Target, the SRCR domain of human scavenger receptor cysteine-rich type 1 protein M160: LRLADGSNNCSGRVEVRIHEQWWTICDQNWKNEQALVVCKQLGCPFSVFGSRRAKPSNEARDIWINSISCTGNESALWDCTYDGKAKRTCFRRSDAGVICS

Starting nanobody, numbered sequentially: EVQLLESGGGEVQPGGSLRLSCAASGFTVSDYAMSWYRQAPGKQREWVSTIFPDGATVYAESVKGRFTISRDNAKNTLYLQMSSLRAEDTAVYYCAKPKTQKLSALGDEDRQYWGQGTLVTVKP

Here is the predicted structure of the unmutated complex.
Amino acid sequence: LRLADGSNNCSGRVEVRIHEQWWTICDQNWKNEQALVVCKQLGCPFSVFGSRRAKPSNEARDIWINSISCTGNESALWDCTYDGKAKRTCFRRSDAGVICS
Amino acid sequence: EVQLLESGGGEVQPGGSLRLSCAASGFTVSDYAMSWYRQAPGKQREWVSTIFPDGATVYAESVKGRFTISRDNAKNTLYLQMSSLRAEDTAVYYCAKPKTQKLSALGDEDRQYWGQGTLVTVKP
Repeated sequence: LRLADGSNNCSGRVEVRIHEQWWTICDQNWKNEQALVVCKQLGCPFSVFGSRRAKPSNEARDIWINSISCTGNESALWDCTYDGKAKRTCFRRSDAGVICS
Repeated sequence: EVQLLESGGGEVQPGGSLRLSCAASGFTVSDYAMSWYRQAPGKQREWVSTIFPDGATVYAESVKGRFTISRDNAKNTLYLQMSSLRAEDTAVYYCAKPKTQKLSALGDEDRQYWGQGTLVTVKP
């Protein structure tokens, strides 16, 4: 797990390492619960109102996860589930991010 | 009990096509991020493609545009349609079901149930 292209070490686009590649996450079902888990996992500040989706990447790489579901209580993003309830295919420029505060 | 049975492998000329099937039992295919992997002689097993429960598909760069993952939920079967086959596609192809629906199971070979594999040979 890493944050990319953010203004500090606790903000940016969320990327996860899967199959030796960095995957992005689509923002269409990205909610504060997922942002909370990311910020907590990284040792960043986290609160219900301060850990939100950040600006999407200017250029999506080739691989992304369409939707993720977290309760907000997980200690790591890896304990969240891939969500089968996304309503449409994600557009490449709509990557999920966080601002940890 | 989880069972995965691959079929459809064989010999094919370069540029040819094959469709692999993975008949699944003991679970519902559409509840999991189902994947195909392959292992060429003397190489590590490599990820090929995944289909997610919502129907979204992702592909390794080496096969993008040539391979299509799909499923038939009524038959509880996963497919891999391969076209424009090349010699480097020669490998044993494996169907994989993650042990859980957690993200931790997507890229971890120890968190998969595996089929026995089906051999695809692309002749020179």

All structures and binding changes here are computed predictions, not laboratory measurements.

## Step 1

Problem: Does the nanobody bind better with Q101N+S104F+L106S? In its CDR3 loop, Gln101 contacts target Tyr82, Ser104 meets target Trp78, and Leu106 packs against target Ile18 and Tyr82.

Solution: No, predicted binding is far worse, and the starting design remains the parent. No reliable pose emerges, though losing leucine's hydrophobic packing may contribute.

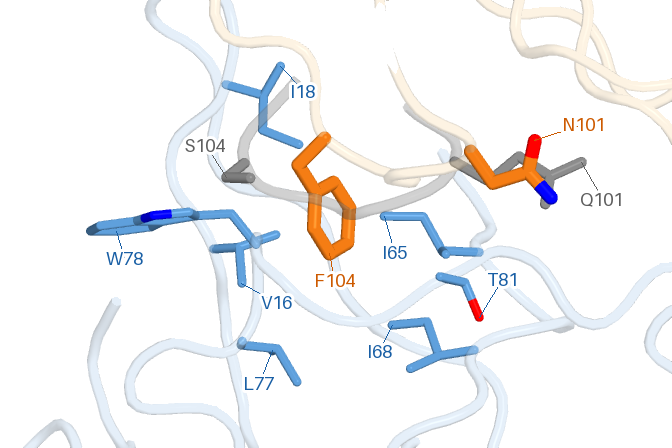
S104F+Q101N near target Trp78 and Thr81, with the old binder overlaid on the new pose (old side chains gray, new orange, target blue). Throughout, dashed lines are the polar contacts of just the one model drawn; a bond that most other predictions lack is treated as absent in the text.

## Step 2

Problem: Is D31N+A56V+Q101G enhancing, neutral or detrimental? Binder Asp31 has no steady partner, while Ala56 touches target Asn66 and Gln101 touches target Tyr82.

Solution: Neutral in the prediction, so the parent stays. Val56 adds target Thr89. Gly101 loses packing but keeps its backbone hydrogen bond to target Tyr82, suggesting that the glutamine side chain is dispensable.

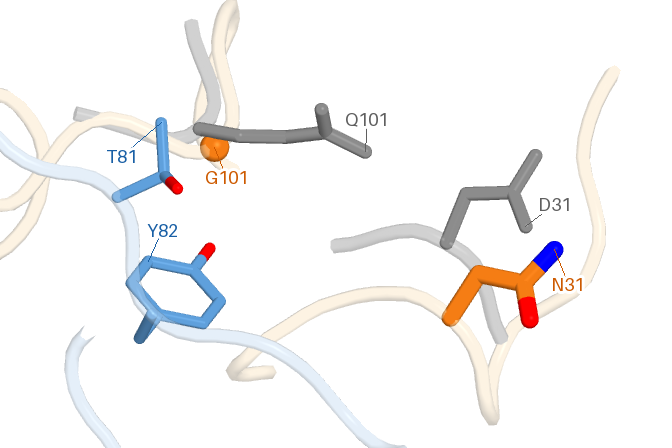
Q101G+D31N, shown with target Thr81 and Tyr82.

## Step 3

Problem: Would F52Y+P53R+Q101A bind better or worse than the parent? Phe52 rests on target Trp23, Pro53 on target Tyr82 and Gly84, and Gln101 on target Tyr82.

Solution: Better, as modelled, and it becomes the parent. Tyr52 hydrogen-bonds to the target's Trp64 backbone and packs against its Ile65, Asn66, Tyr82 and Asp83. Arg53 hydrogen-bonds to target Asp83, while Ala101 retains its backbone bond. The added polar contacts plausibly help, although no mutation is tested alone.

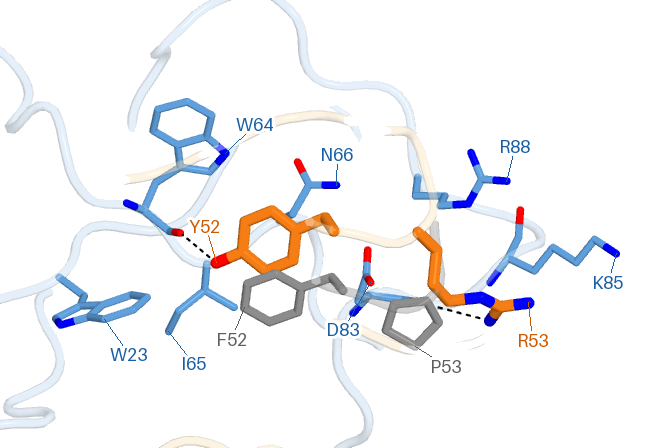
F52Y+P53R near target Trp64, Asn66 and Asp83.

## Step 4

Problem: If R53H+S104M+L106V were made, would binding suffer? Arg53 bonds to target Asp83, Ser104 to target Trp78, and Leu106 lies against target Ile18, Trp23 and Tyr82.

Solution: Yes, predicted binding suffers greatly, and the parent stays. The variant cannot be placed with confidence, so contacts cannot explain the loss.

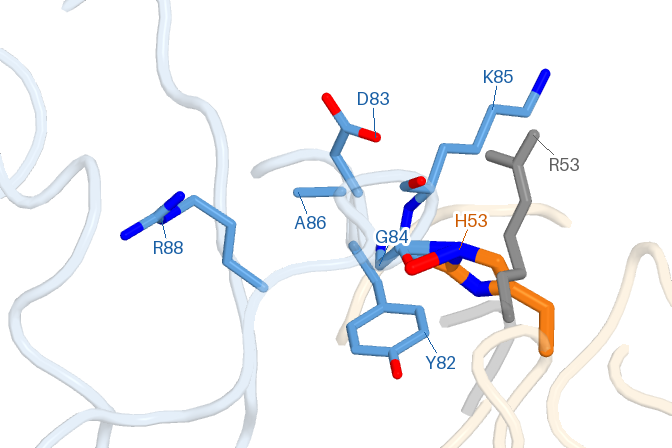
R53H near target Asp83 and Lys85.

## Step 5

Problem: Does R53Y+D54M+K102T improve binding? Arg53 hydrogen-bonds to target Asp83 and Asp54 to target Asn66, while Lys102 touches target Asp79.

Solution: No, computed binding is far worse, and the mutations are dropped. Replacing three charged residues may disrupt polar contacts, but the pose is too uncertain to tell.

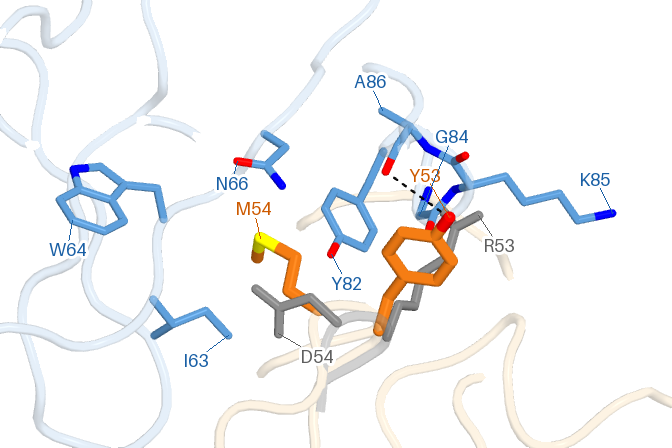
R53Y+D54M near target Asn66 and Gly84, with the old binder overlaid on the new pose.

## Step 6

Problem: Is R53D+G107N enhancing, neutral or detrimental? Arg53 engages target Asp83, and Gly107 only grazes target Ile18, His19 and Trp78.

Solution: Strongly detrimental to predicted affinity, so the parent stays. Asn107 gains hydrogen bonds to target His19, but Asp53 trades target Asp83 for Gly84 and Lys85, and binder Tyr52 loses its hydrogen bond. Repulsion between the aspartates could contribute.

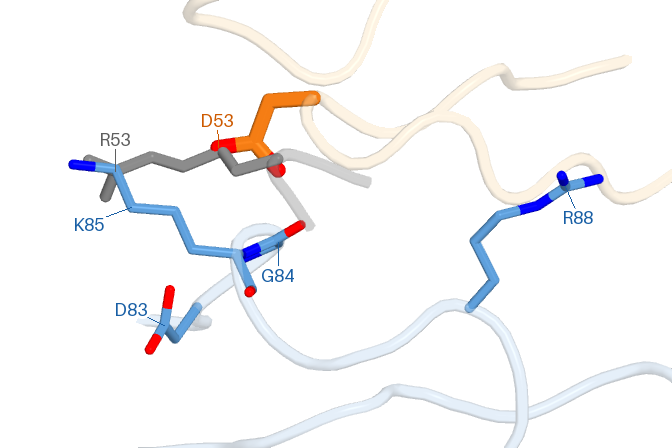
R53D near target Asp83, Gly84 and Lys85.

## Step 7

Problem: Would Y52T+R53E+S104L bind better or worse than the parent? The original residues hydrogen-bond to target Trp64, Asp83 and Trp78, respectively.

Solution: Far worse, by prediction, and it is set aside. The pose shifts, bringing Thr52 to target Trp23 and Ile63, and Glu53 to target Gly84 and Lys87. Leu104 preserves serine's contacts, so the two CDR2 mutations seem the likelier cause.

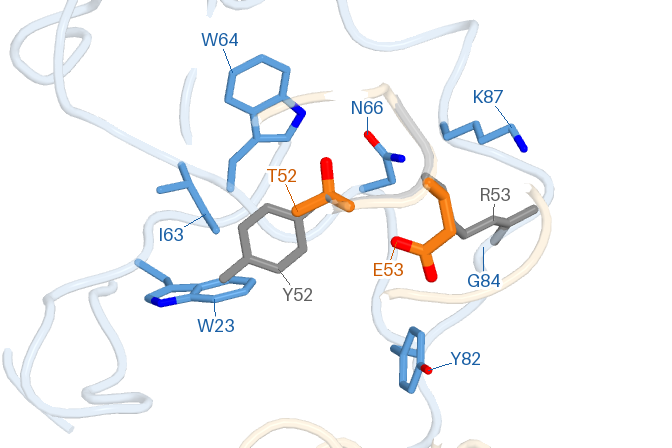
Y52T+R53E near target Trp23 and Lys87, with the old binder overlaid on the new pose.

## Step 8

Problem: Would binding suffer with A33P+R53N+A101G? Ala33 touches target Tyr82 and Asp83, Arg53 bonds to that aspartate, and Ala101 meets target Thr81 and Tyr82.

Solution: Yes, modelled binding falls sharply, and the parent stays. Asn53 bonds to target Gly84 instead, while binder positions 33, 52 and 53 all lose target Asp83. A loosened grip on this target loop may explain the fall.

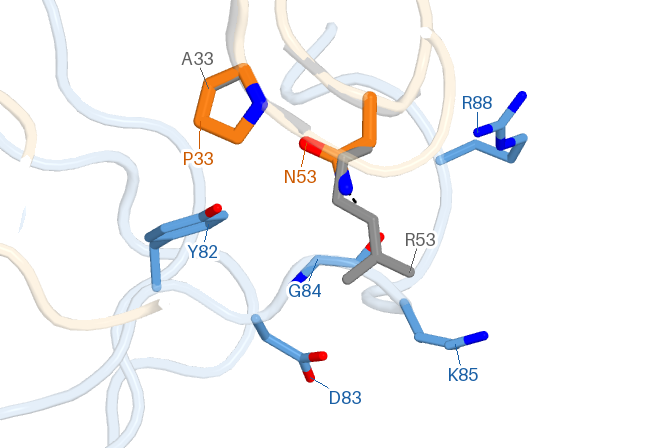
R53N+A33P near target Tyr82, Asp83 and Gly84.

## Step 9

Problem: Does the nanobody bind better with Y52K+D54Y? Tyr52 lies against target Ile65, Asn66, Tyr82 and Asp83, and Asp54 hydrogen-bonds to target Asn66.

Solution: No, it is predicted to bind far worse, and neither mutation is kept. Lys52 still bonds to target Trp64 but lacks the ring's packing. Tyr54 reaches target Ala86, Lys87 and Arg88, apparently without compensating.

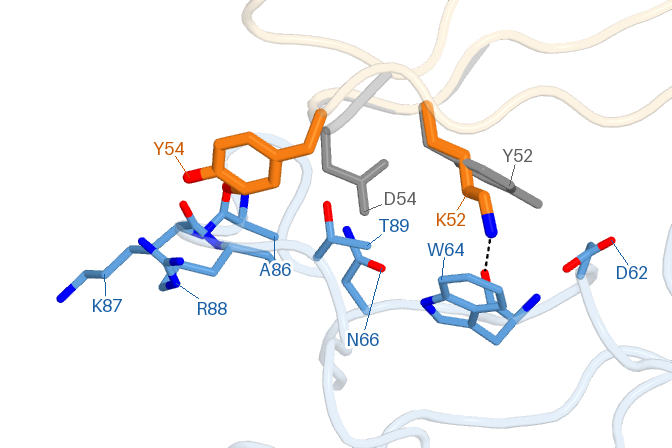
D54Y+Y52K near target Trp64 and Lys87, with the old binder overlaid on the new pose.

## Step 10

Problem: Is A56V+G107V enhancing, neutral or detrimental? Ala56 only brushes target Trp64 and Asn66, as Gly107 does target Ile18, His19 and Trp78.

Solution: Slightly enhancing in the prediction, giving a new parent. In a shifted pose, Val56 meets target Ala86 and Arg88, and Val107 packs against glycine's three neighbours. Since A56V was part of a neutral step earlier, hydrophobic filling by Val107 may matter more.

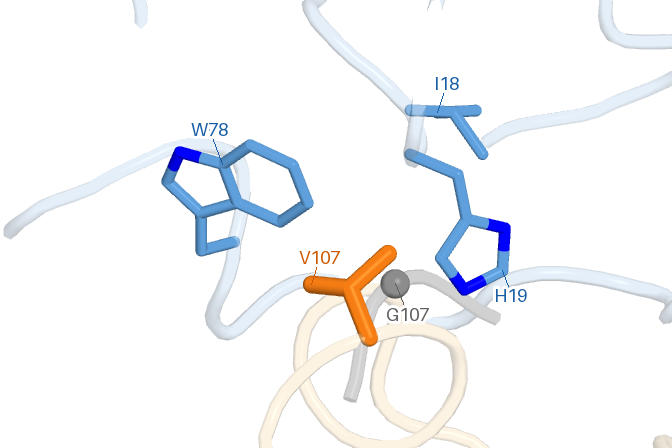
G107V near target Ile18, His19 and Trp78.

## Step 11

Problem: Would D31N+A33Y+E109L bind better or worse than the parent? Ala33 scarcely reaches target Gly84, and binder Asp31 and Glu109 make no lasting contact.

Solution: Slightly better, as computed, and it becomes the parent. Tyr33 packs against target Tyr82 and Gly84, plausibly because its ring spans a gap. The other two stay off the interface, though indirect effects remain possible.

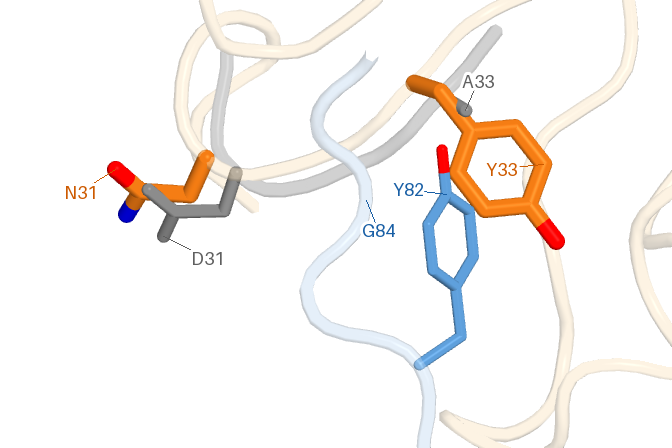
A33Y+D31N, shown with target Tyr82 and Gly84.

## Step 12

Problem: If Y52F+A101G+Q112L were made, would binding suffer? Tyr52 now touches target Trp23, Tyr82, Lys85 and Ala86. Ala101 bonds to target Tyr82, and binder Gln112 has no steady partner.

Solution: Yes, predicted binding suffers, so the parent stays. The pose shifts and Phe52 loses target Lys85 and Ala86, while Gly101 keeps its bond. The missing hydroxyl may have helped seat CDR2.

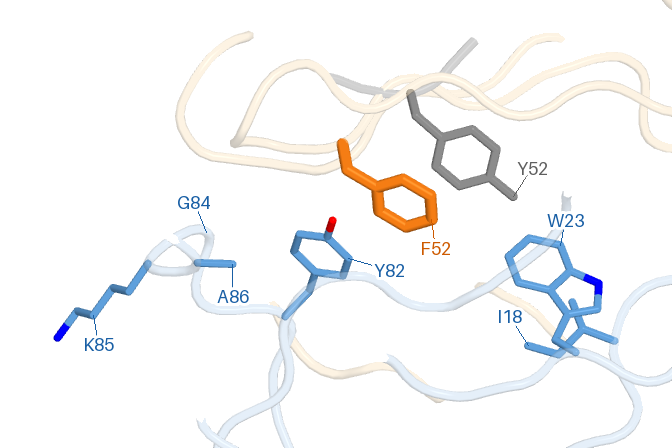
Y52F near target Trp23, Tyr82, Lys85 and Ala86.

## Step 13

Problem: Does N31S+A101G+R111K improve binding? Of these binder residues, only Ala101 has a steady contact, its backbone bond to target Tyr82.

Solution: No, expected binding is about the same, and the parent stays. Gly101 preserves that bond. Tolerance of A101G here points toward Y52F as the previous step's liability.

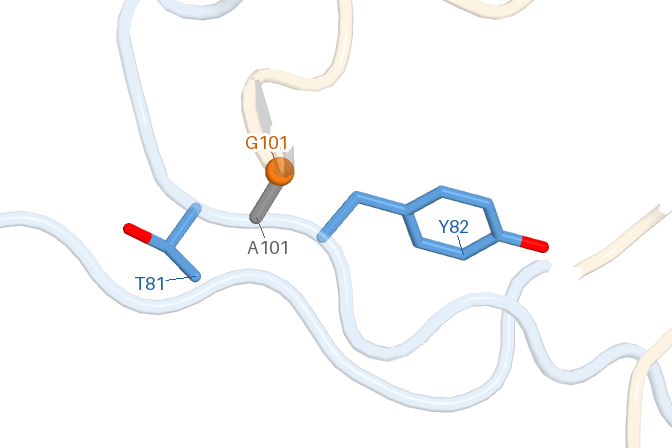
A101G near target Thr81 and Tyr82.

## Step 14

Problem: Is T57R+A101V+S104R enhancing, neutral or detrimental? The original residues bond through their backbones to target Arg88, Tyr82 and Trp78, respectively.

Solution: Neutral for predicted affinity, so the parent stays. All three bonds persist, Val101 touches target Thr81, and Arg104 forms a salt bridge with target Asp79. The backbone may matter more than the side chains here.

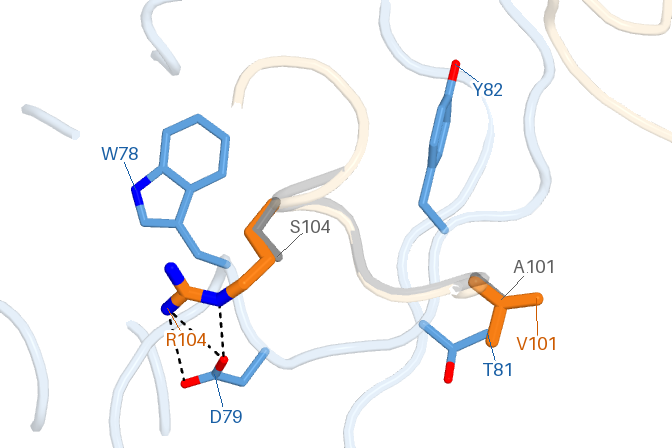
A101V+S104R near target Trp78, Asp79, Thr81 and Tyr82.

## What the target wants

The best design carries D31N+A33Y+F52Y+P53R+A56V+Q101A+G107V+E109L and is predicted to bind far better than the start, with a confidently modelled interface.

Final sequence: EVQLLESGGGEVQPGGSLRLSCAASGFTVSNYYMSWYRQAPGKQREWVSTIYRDGVTVYAESVKGRFTISRDNAKNTLYLQMSSLRAEDTAVYYCAKPKTAKLSALVDLDRQYWGQGTLVTVKP

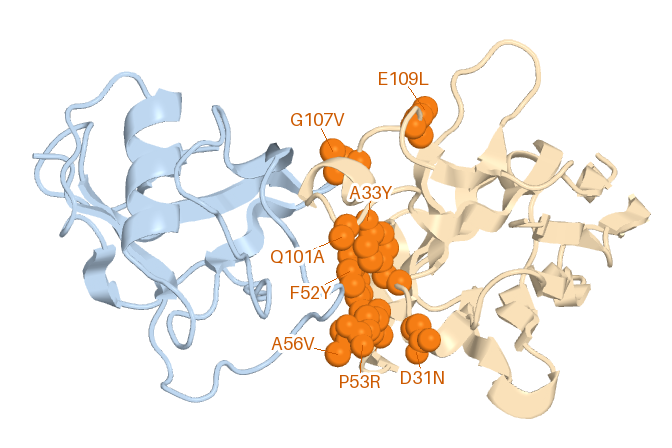
The final complex, with the target pale blue, the binder pale orange and side chains that differ from the start as orange spheres.

The predictions favor a CDR3 whose backbone at positions 101, 103 and 104 pairs with target Tyr82, Cys80 and Trp78. Side chains can vary at 101 and, apparently, 104. Hydrophobic binder residues supply the packing: Leu103 against target Ile68, Leu77, Trp78 and Tyr82, and Leu106 and Val107 around target Ile18.

They also favor binder tyrosines at 33 and 52 against target Tyr82, and Arg53 hydrogen-bonding to the target backbone at Asp83 and Gly84, despite the like charge of target Lys85 nearby.

They argue against replacing binder Tyr52, Arg53 or Leu106. Every variant that does so fares worse, although each carries other mutations too. Extra hydrogen bonds or a new salt bridge do not guarantee better predicted binding, especially when established contacts are lost in exchange.